User: The target is a PEP-CTERM/exosortase system-associated acyltransferase from Pseudomonadota.

Target sequence: MNRQKQSFDHCFEVFLADTPESKKIHYQLRYRVYCDEMGFDDTEQFPAQQEIDEWDKSAVHFLVRHKYTQQWLGGLRMVMPKGHVFPFQESSSSHQRLPNGRYKNSVEISRLCVIKEARRFAFRNSAVEVAEENRKISFLHDYRNINRDIMWGLYRAAAVYSVQQGIKHWYMLADPALAYSIKKQGLDIQQLGDASRQSARLLYYLNTKQVLENSLWFEGYRHDFRLYSDIATDVPVDMRGRQVKQIGVISYVSRI

Starting minibinder: NFDFDSDDDRDRAIDLTLDVLEEKYGDDMDAIERAVAYLISFMGDEEAEAWEAALEEFKRRRQ

Structure prediction before any mutation:
């Protein structure tokens, strides 16, 4: 691939959602995408406008925001096992078990989401003025694939975190055509089960060190992630417009 | 299992996904198109084009 990929690092940053407030941002982004925008899930199941399930308590969450507007745009979930059980084992009729030693260094990747407003940054050469990003935009970047860029940024952050924590194995339920696209990028994604005619998503496997060895990360995804707790005193704009004026940012920290 | 180096296997995966979307949304073609548009936004251009062709054929068969 000979494309310039600096647009992600110039436009976006990835955070580990290490506080209850930051995890709520992911739940709200998931609701906006899965319930409001797509209709994948019934909105009546989530009266607090947060898409949450039983696995979120044991999960690690990553978020992407636009660097200069500070709007939260997307997220990804990394599920730790509950004993020897992952969500994919409950959604599969096979109920496959992993070797006992495998669970401690494995996670399930799920809940990738990007809100539709992210698309305004994909078409920026004519529409939205953020002066420094407009000067940095290259014609070699594919504005129409902003969701794919955000996915790569989230995958990079999750892979870095995984290696730091000794996590070697990723499992994910994914659409086979998406898995095909991931493999063409050079990630060695492997199918782990037989296809089911009752499910569009199949079980896949990735090795975390192999993910990080991909040349993609040298082309424009060089920043790993920040901690949300490190910017809490800066009080960034959240996706709901919860913004503390820069002059008044100290008073926001004292509110709790 | 799907062979990632095979265009035929890619196309079968697309058809499987369309069948699942039809089961979920029935005749609501707008909902199916929104779901497909979202899904292909994470893919490369070649996979997105294959999806668009498959969706056109899917719509044609259900007129």
């Amino acid at each position: 691939m000979n494309r310039q990929k600096q647009s992600f690092d110039h436009c976006f940053e990835v955070f580990l959602a290490d506080t209850p407030e930051s995890k709520k941002i992911h739940y709200q982004l998931r609701y906006r995408v899965y319930c409001d925008e797509m209709g994948f899930d019934d909105t009546e199941q989530f009266p607090a406008q947060q898409e949450i399930d039983e696995w979120d308590k044991s999960a690690v969450h990553f978020l992407v925001r636009h660097k200069y507007t500070q709007q939260w745009l997307g997220g990804l979930r990394m599920v730790m096992p509950k004993g020897h059980v992952f969500p994919f084992q409950e959604s599969s009729s096979s109920h496959q078990r992993l070797p006992n030693g495998r669970y401690k260094n494995s996670v399930e990747i799920s809940r990738l989401c990007v809100i539709k407003e992210a698309r305004r940054f994909a078409f920026r050469n004519s529409a939205v003025e953020v002066a420094e990003e407009n000067r940095k935009i290259s014609f070699l970047h594919d504005y129409r694939n902003i969701n794919r860029d955000i996915m790569w940024g989230l995958y990079r952050a999750a892979a870095v975190y995984s290696v730091q924590q000794g996590i070697k194995h990723w499992y994910m339920l994914a659409d086979p055509a998406l898995a095909y696209s991931i493999k063409k990028q050079g990630l060695d994604i492997q199918q782990l089960g037989d296809a089911s005619r009752q499910s569009a998503r199949l079980l896949y496997y990735l090795n975390t060190k192999q993910v990080l060895e991909n040349s993609l990360w040298f082309e424009g995804y060089r920043h790993d992630f920040r901690l949300y707790s490190d910017i809490a005193t800066d009080v960034p704009v959240d996706m709901r417009g919860r913004q503390v004026k820069q002059i008044g940012v100290i008073s926001y920290v004292s509110r709790i | 299992n799907f062979d990632f180096d095979s265009d035929d296997d890619r196309d079968r995966a697309i058809d499987l996904t369309l069948d699942v979307l039809e089961e979920k949304y029935g005749d609501d073609m707008d909902a199916i198109e929104r779901a497909v548009a979202y899904l292909i936004s994470f893919m490369g251009d070649e996979e997105a084009e294959a999806w668009e062709a498959a969706l056109e054929e899917f719509k044609r068969r259900r007129q």

Model: All structures and binding changes here are computed predictions, not laboratory measurements.

User: Binder loop residue F4 touches target A179, Y180, K183, I189 and Y204. In binder helix 2, Y38 contacts target V33, M38 and V114, while F42 packs against target L112, V114, N147 and M151. Is it true that F4->L, Y38->E and F42->L would leave binding unaffected?

Model: No, predicted binding drops sharply, so the starting design stays. This candidate has no reliable pose, and thus no contacts to explain the loss.

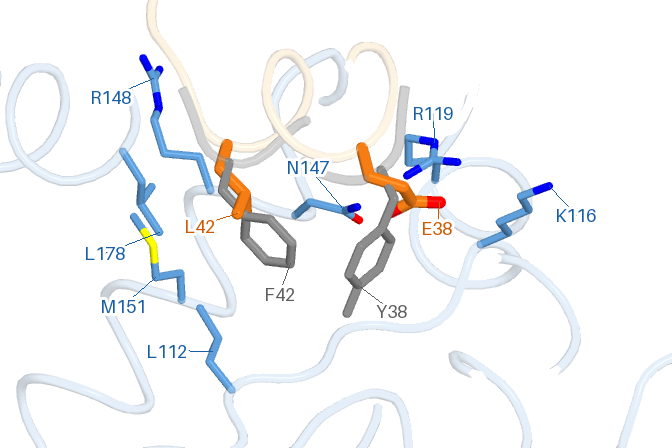
F42->L and Y38->E, with old side chains gray, new ones orange and target residues, including L112, N147 and M151, blue. Dashes in these pictures mark polar contacts in a single prediction; the discussion ignores those that don't recur across predictions.

User: Binder loop residue F2 rests against target P176, A195 and L202. How would you describe the impact of F2->L?

Model: Negligible, the prediction suggests, and the edit is not kept. Leucine only grazes target Q191 and Y204, so the ring's packing seems dispensable in this design.

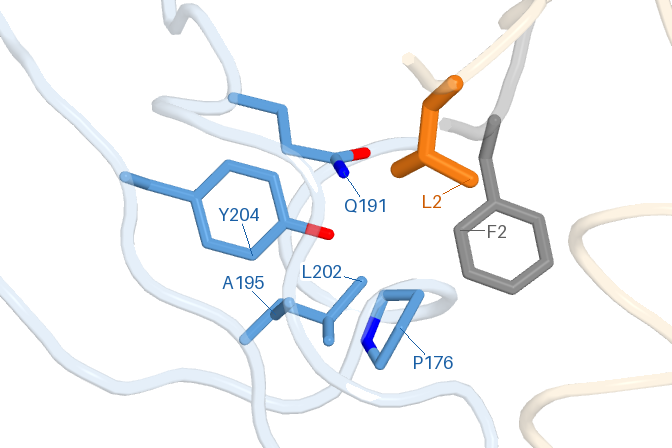
F2->L beside target P176, Q191, A195, L202 and Y204.

User: Binder loop residue S6 has no steady contact, V20 in helix 1 touches target A200, and binder F42 reaches target L112 and V114. With S6->G, V20->I and F42->H, would binding get stronger?

Model: No, it is predicted to weaken, and none is kept. The pose shifts, with glycine hydrogen-bonding to target Y180 and isoleucine adding target P176 and L202. Histidine retains only target R148 and M151. Its polarity may suit this greasy patch poorly, but the edits are not separated.

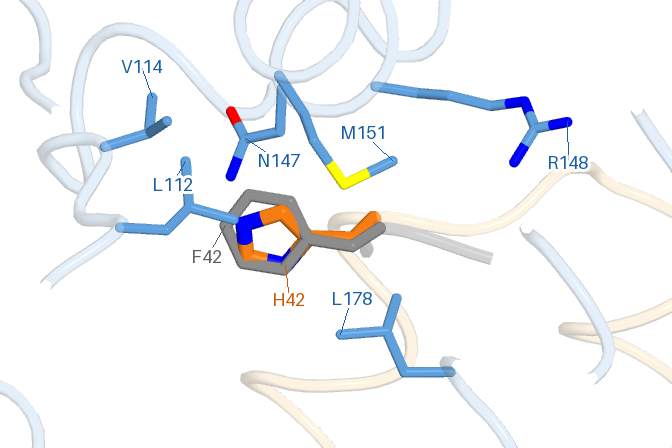
F42->H among target L112, V114, R148 and M151.

User: Binder Y38 hydrogen-bonds to the target's V114 backbone. Binder E47, in helix 3, contacts target Y180 and S181 and forms a salt bridge with K184. Tell me if Y38->E with E47->Q compromises binding.

Model: Yes, predicted binding is severely compromised, and both are dropped. No dependable pose emerges. Losing an aromatic ring and a salt bridge could each contribute.

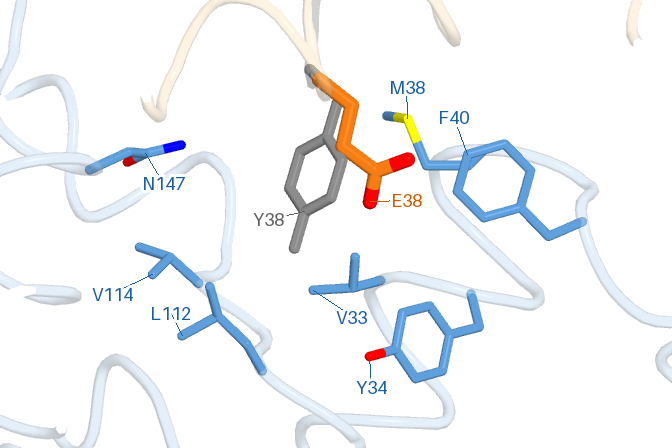
Y38->E laid onto the earlier pose, near target V33, M38 and V114.

User: Binder S41, in helix 2, hydrogen-bonds to target N147. Does S41->Q improve recognition of the target?

Model: No, modelled recognition worsens, so serine stays. Glutamine keeps that bond and adds a backbone bond to target R148, but binder N1 and F2 lose their bonds to target Q191. The longer side chain may nudge the binder at a cost elsewhere.

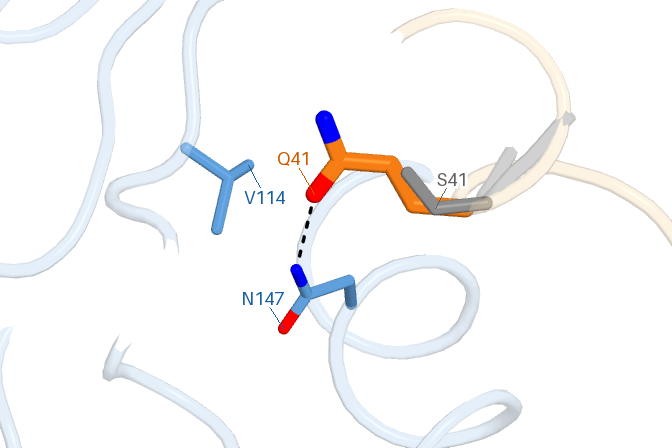
S41->Q beside target V114 and N147.

User: Binder F4 lies against target A179, Y180, K183, I189 and Y204. True or false: F4->P makes a weaker binder.

Model: False, it is predicted to bind more strongly and becomes the best design so far. Proline packs against target K183 and K184, with backbone hydrogen bonds to Y180 and K184, while binder F2 gains target Y180. Proline's restricted backbone may hold the loop in a shape that fits this target helix.

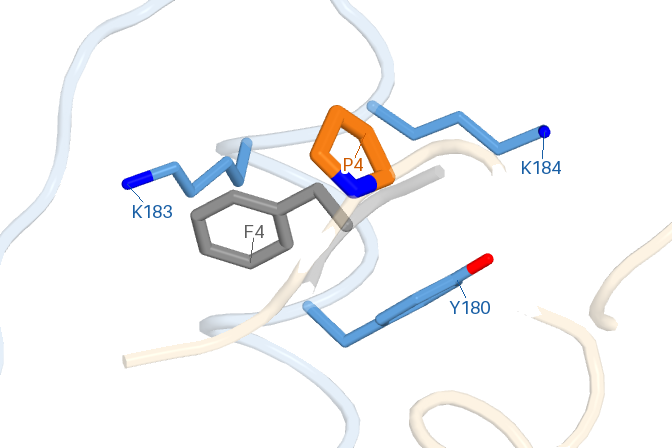
F4->P near target Y180, K183 and K184, with the old binder laid onto the new pose.

User: Binder A13, in helix 1, touches target P176, and binder Y38 rests on target V33 and M38. Is it true that adding A13->L and Y38->E would leave binding unaffected?

Model: No, predicted binding falls steeply, and neither is kept. Leucine adds target Y180, but glutamate has no stable contact. Every candidate with Y38->E has fared badly, suggesting that a short, charged side chain cannot replace the ring on this hydrophobic surface, though the edit never appears alone.

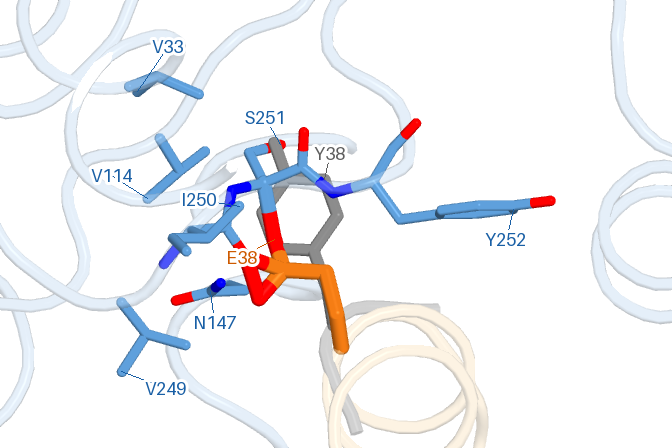
Y38->E with target V33, V114 and N147.

User: Binder F2 now touches target P176 and Y180, and binder F42 still meets target L112, V114, N147 and M151. How would you describe the impact of F2->W with F42->L?

Model: Positive, by the prediction, so both join P4 in the best design so far. Tryptophan adds target A179 and a hydrogen bond to Y204. Leucine gives up target L112 and V114 but keeps N147, M151 and the backbone bond to R148. Either the larger ring or an easier fit for leucine could explain the gain.

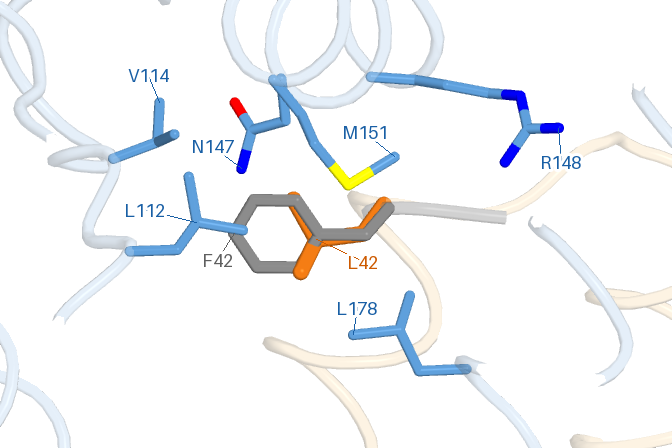
F42->L among target L112, V114, N147 and M151.

User: Binder loop residue D5 has no steady contact, A13 touches target P176, and binder L42 meets target N147 and M151. If the binder carried D5->E, A13->L and L42->F, would binding get stronger?

Model: No, it is expected to weaken, so all are dropped. Glutamate skims target Y180 and K184, leucine adds Y180, and phenylalanine regains L112 and V114. Binder W2 loses target A179. This fits a preference for leucine at 42, although A13->L could also be responsible.

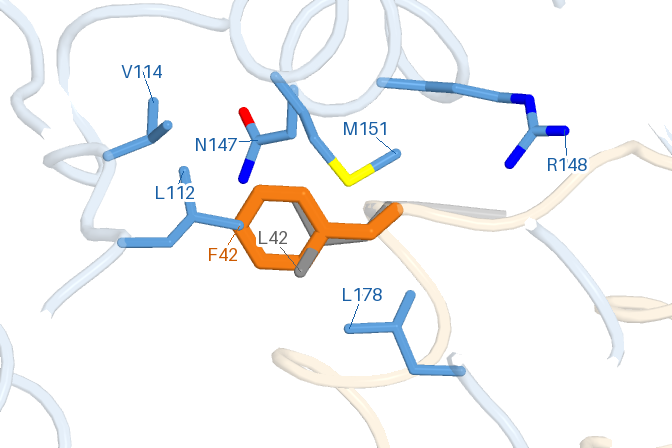
L42->F among target L112, V114, N147 and M151.

User: Binder P4 contacts target Y180, K183 and K184. Tell me if P4->Y compromises binding.

Model: Yes, predicted binding suffers greatly, and proline stays. Tyrosine touches target Y180 and K183 but lacks proline's backbone bonds, and binder W2 slips off target A179 and Y180. Loop shape probably matters more here than side-chain size.

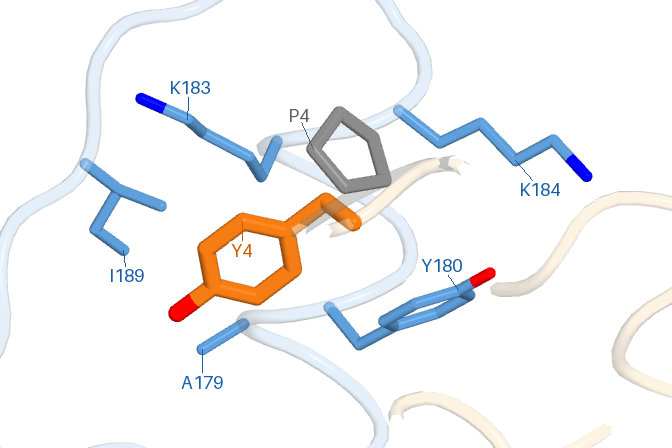
P4->Y beside target Y180, K183 and K184.

User: Binder P4 makes those backbone bonds, while D19 in helix 1 has no steady partner. Does P4->K with D19->Y confer improved recognition?

Model: No, modelled recognition is far worse, and neither is kept. Tyrosine reaches target R197, but lysine makes no lasting contact, and binder W2 again loses target A179 and Y180. That repeated pattern points tentatively to the missing proline.

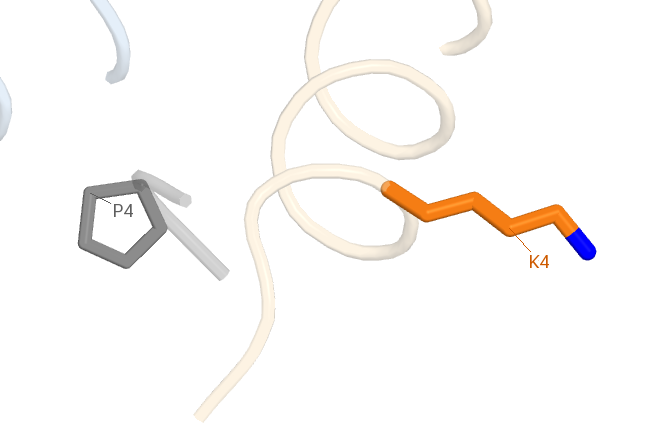
P4->K, with the old binder laid onto the new pose and no target residue close enough to draw.

User: In the binder's loops, S6 bonds through its backbone to target Y180, and M43 packs against target A177 and L178. Binder E47 contacts target Y180 and S181. True or false: S6->K, M43->G and E47->Y weaken binding.

Model: True, predicted binding is much weaker, so the candidate is set aside. Lysine has no steady contact, glycine makes only a backbone bond to target R148, and tyrosine hydrogen-bonds to target A177 and S181. Losing methionine's hydrophobic packing is one plausible cause among these edits.

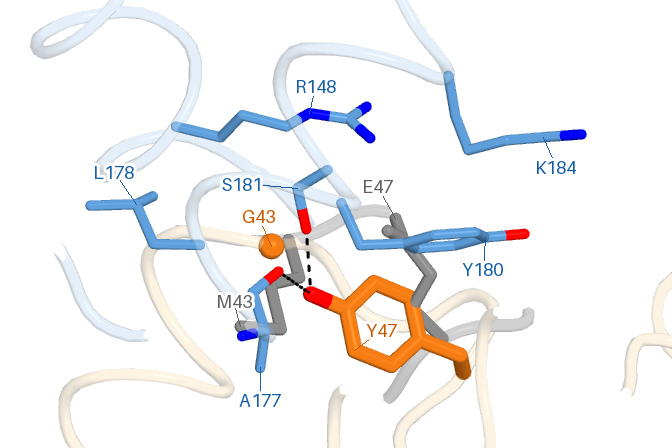
E47->Y and M43->G near target R148, A177, L178 and S181.

User: In binder helix 1, R12 has no steady contact and E23 hydrogen-bonds to target S199. Binder A35, in helix 2, touches target F40. Is it true that R12->Q, E23->Q and A35->L would leave binding unaffected?

Model: No, computed binding drops a long way, and none is kept. Binder Q12 stays unengaged, Q23 bonds to the target's Q198 backbone, and leucine still touches target F40. Binder P4 loses target K183. These modest changes do not clearly explain so large a loss.

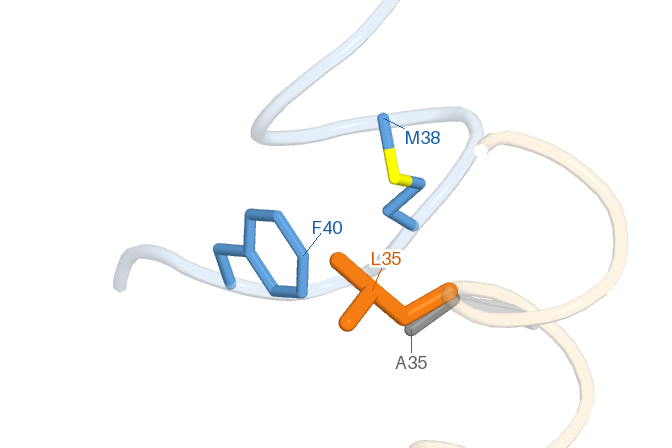
A35->L beside target M38 and F40.

User: Binder R10, in helix 1, leans on target Y180, and binder S41 bonds to target N147 and R148. How would you describe the impact of R10->P with S41->D?

Model: Strongly negative in the prediction, so both are dropped. Proline still touches target Y180, while aspartate trades serine's hydrogen bonds for a salt bridge to target R119. Proline may distort the helix, or the new charge may pull the binder out of place.

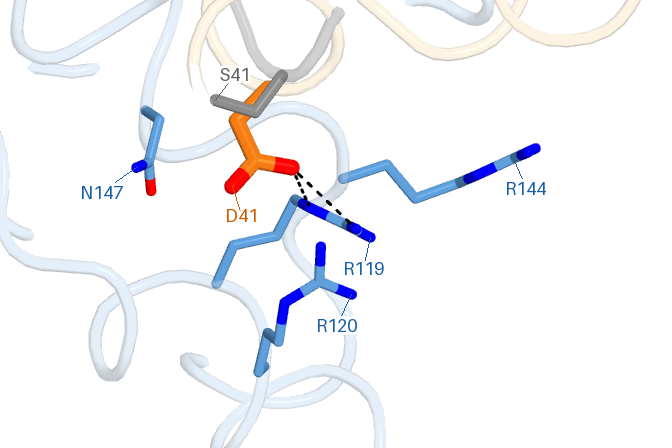
S41->D near target R119, R120, R144 and N147.

User: Binder W2 touches target P176, A179 and Y180 and hydrogen-bonds to Y204. With W2->F alone, would binding get stronger?

Model: No, predicted binding stays about the same, and the best design so far keeps tryptophan. Phenylalanine holds target P176 and Y180, so tryptophan's extra contacts seem to add little. That points to F42->L as the source of the earlier paired gain.

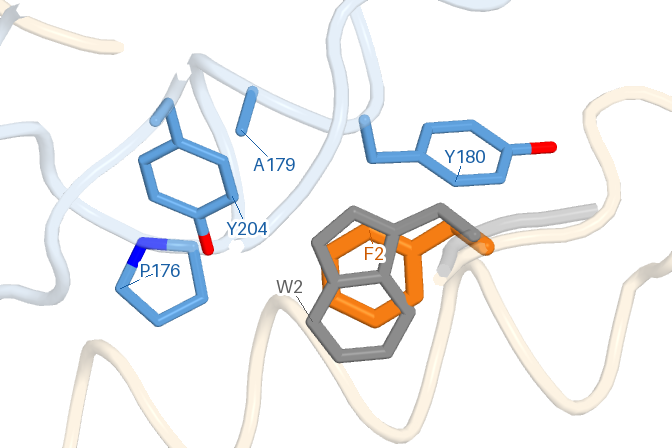
W2->F beside target P176, A179, Y180 and Y204.

User: Binder W2 has those same contacts, V20 touches target S199 and A200, and binder W51 in helix 3 rests on target A177. Tell me if combining W2->F, V20->N and W51->M compromises binding.

Model: It doesn't; predicted binding strengthens, making this the best design so far. Phenylalanine packs against target A179 and Y180, asparagine hydrogen-bonds to the target's A200 backbone, and methionine keeps target A177. Binder E47 regains its salt bridge to target K184. Since W2->F alone is neutral, the gain probably comes from asparagine's polar bond, methionine's slimmer shape, or both.

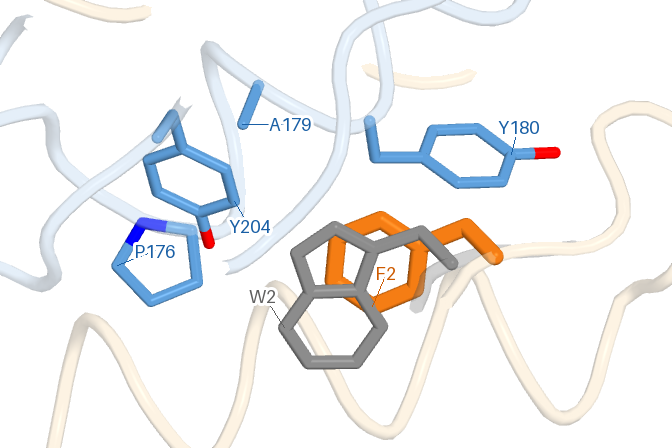
W2->F with target P176, A179, Y180 and Y204.

User: Binder loop residue G44 bonds through its backbone to target S181. In binder helix 3, E47 contacts target Y180, S181 and K184, while A48 has no steady partner. Do G44->Y, E47->N and A48->W improve recognition?

Model: No, predicted recognition worsens greatly, and none is kept. Without a trustworthy pose the cause is uncertain, but replacing glycine may strain the turn, and asparagine cannot form the salt bridge.

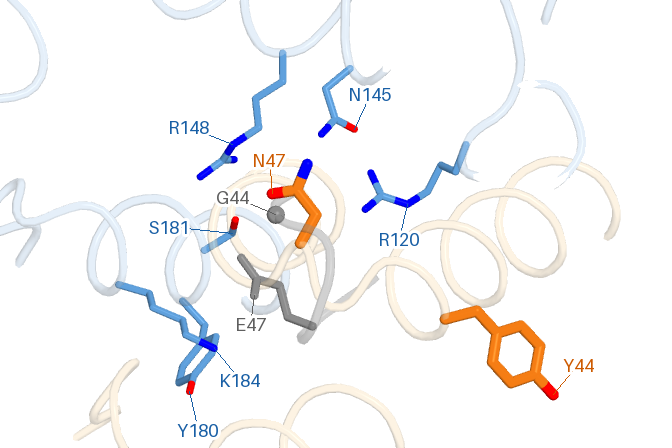
G44->Y and E47->N laid onto the earlier pose, near target Y180, S181 and K184.

User: Which design is best overall?

Model: The one carrying F4->P, V20->N, F42->L and W51->M. Its interface is confidently modelled, and it is predicted to bind far better than the start.

Final sequence: NFDPDSDDDRDRAIDLTLDNLEEKYGDDMDAIERAVAYLISLMGDEEAEAMEAALEEFKRRRQ

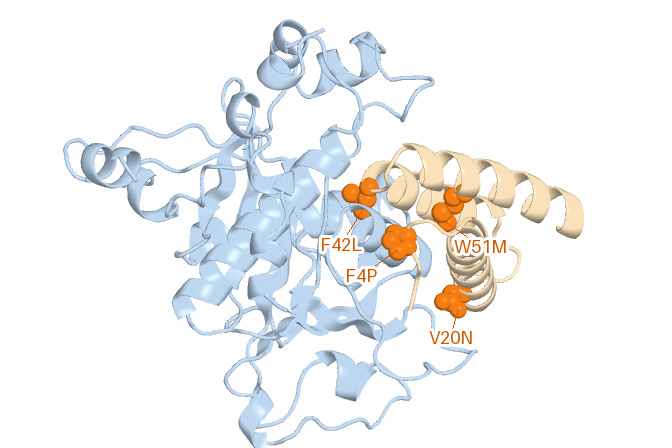
The final complex, with the target pale blue, the binder pale orange and side chains that differ from the start as orange spheres.

User: What does this target want from a binder?

Model: The predictions favor proline at binder position 4, against target Y180, K183 and K184, while position 2 tolerates several hydrophobic residues. In helix 2 they favor tyrosine at 38 against target V33 and M38, a small serine at 41 bonding to target N147, and leucine at 42 against target M151 and L178.

Less certainly, since the evidence comes from combined edits, they favor binder N20 for the target's A200 backbone, methionines at 43 and 51 against target A177, glycine at 44 beside target S181, and glutamate at 47 paired with target K184.

They argue against tyrosine at binder position 4 and glutamine at 41, and probably against charged residues at 4 or 38, proline within helix 1, and stripping away the packing at 43 or the charge at 47.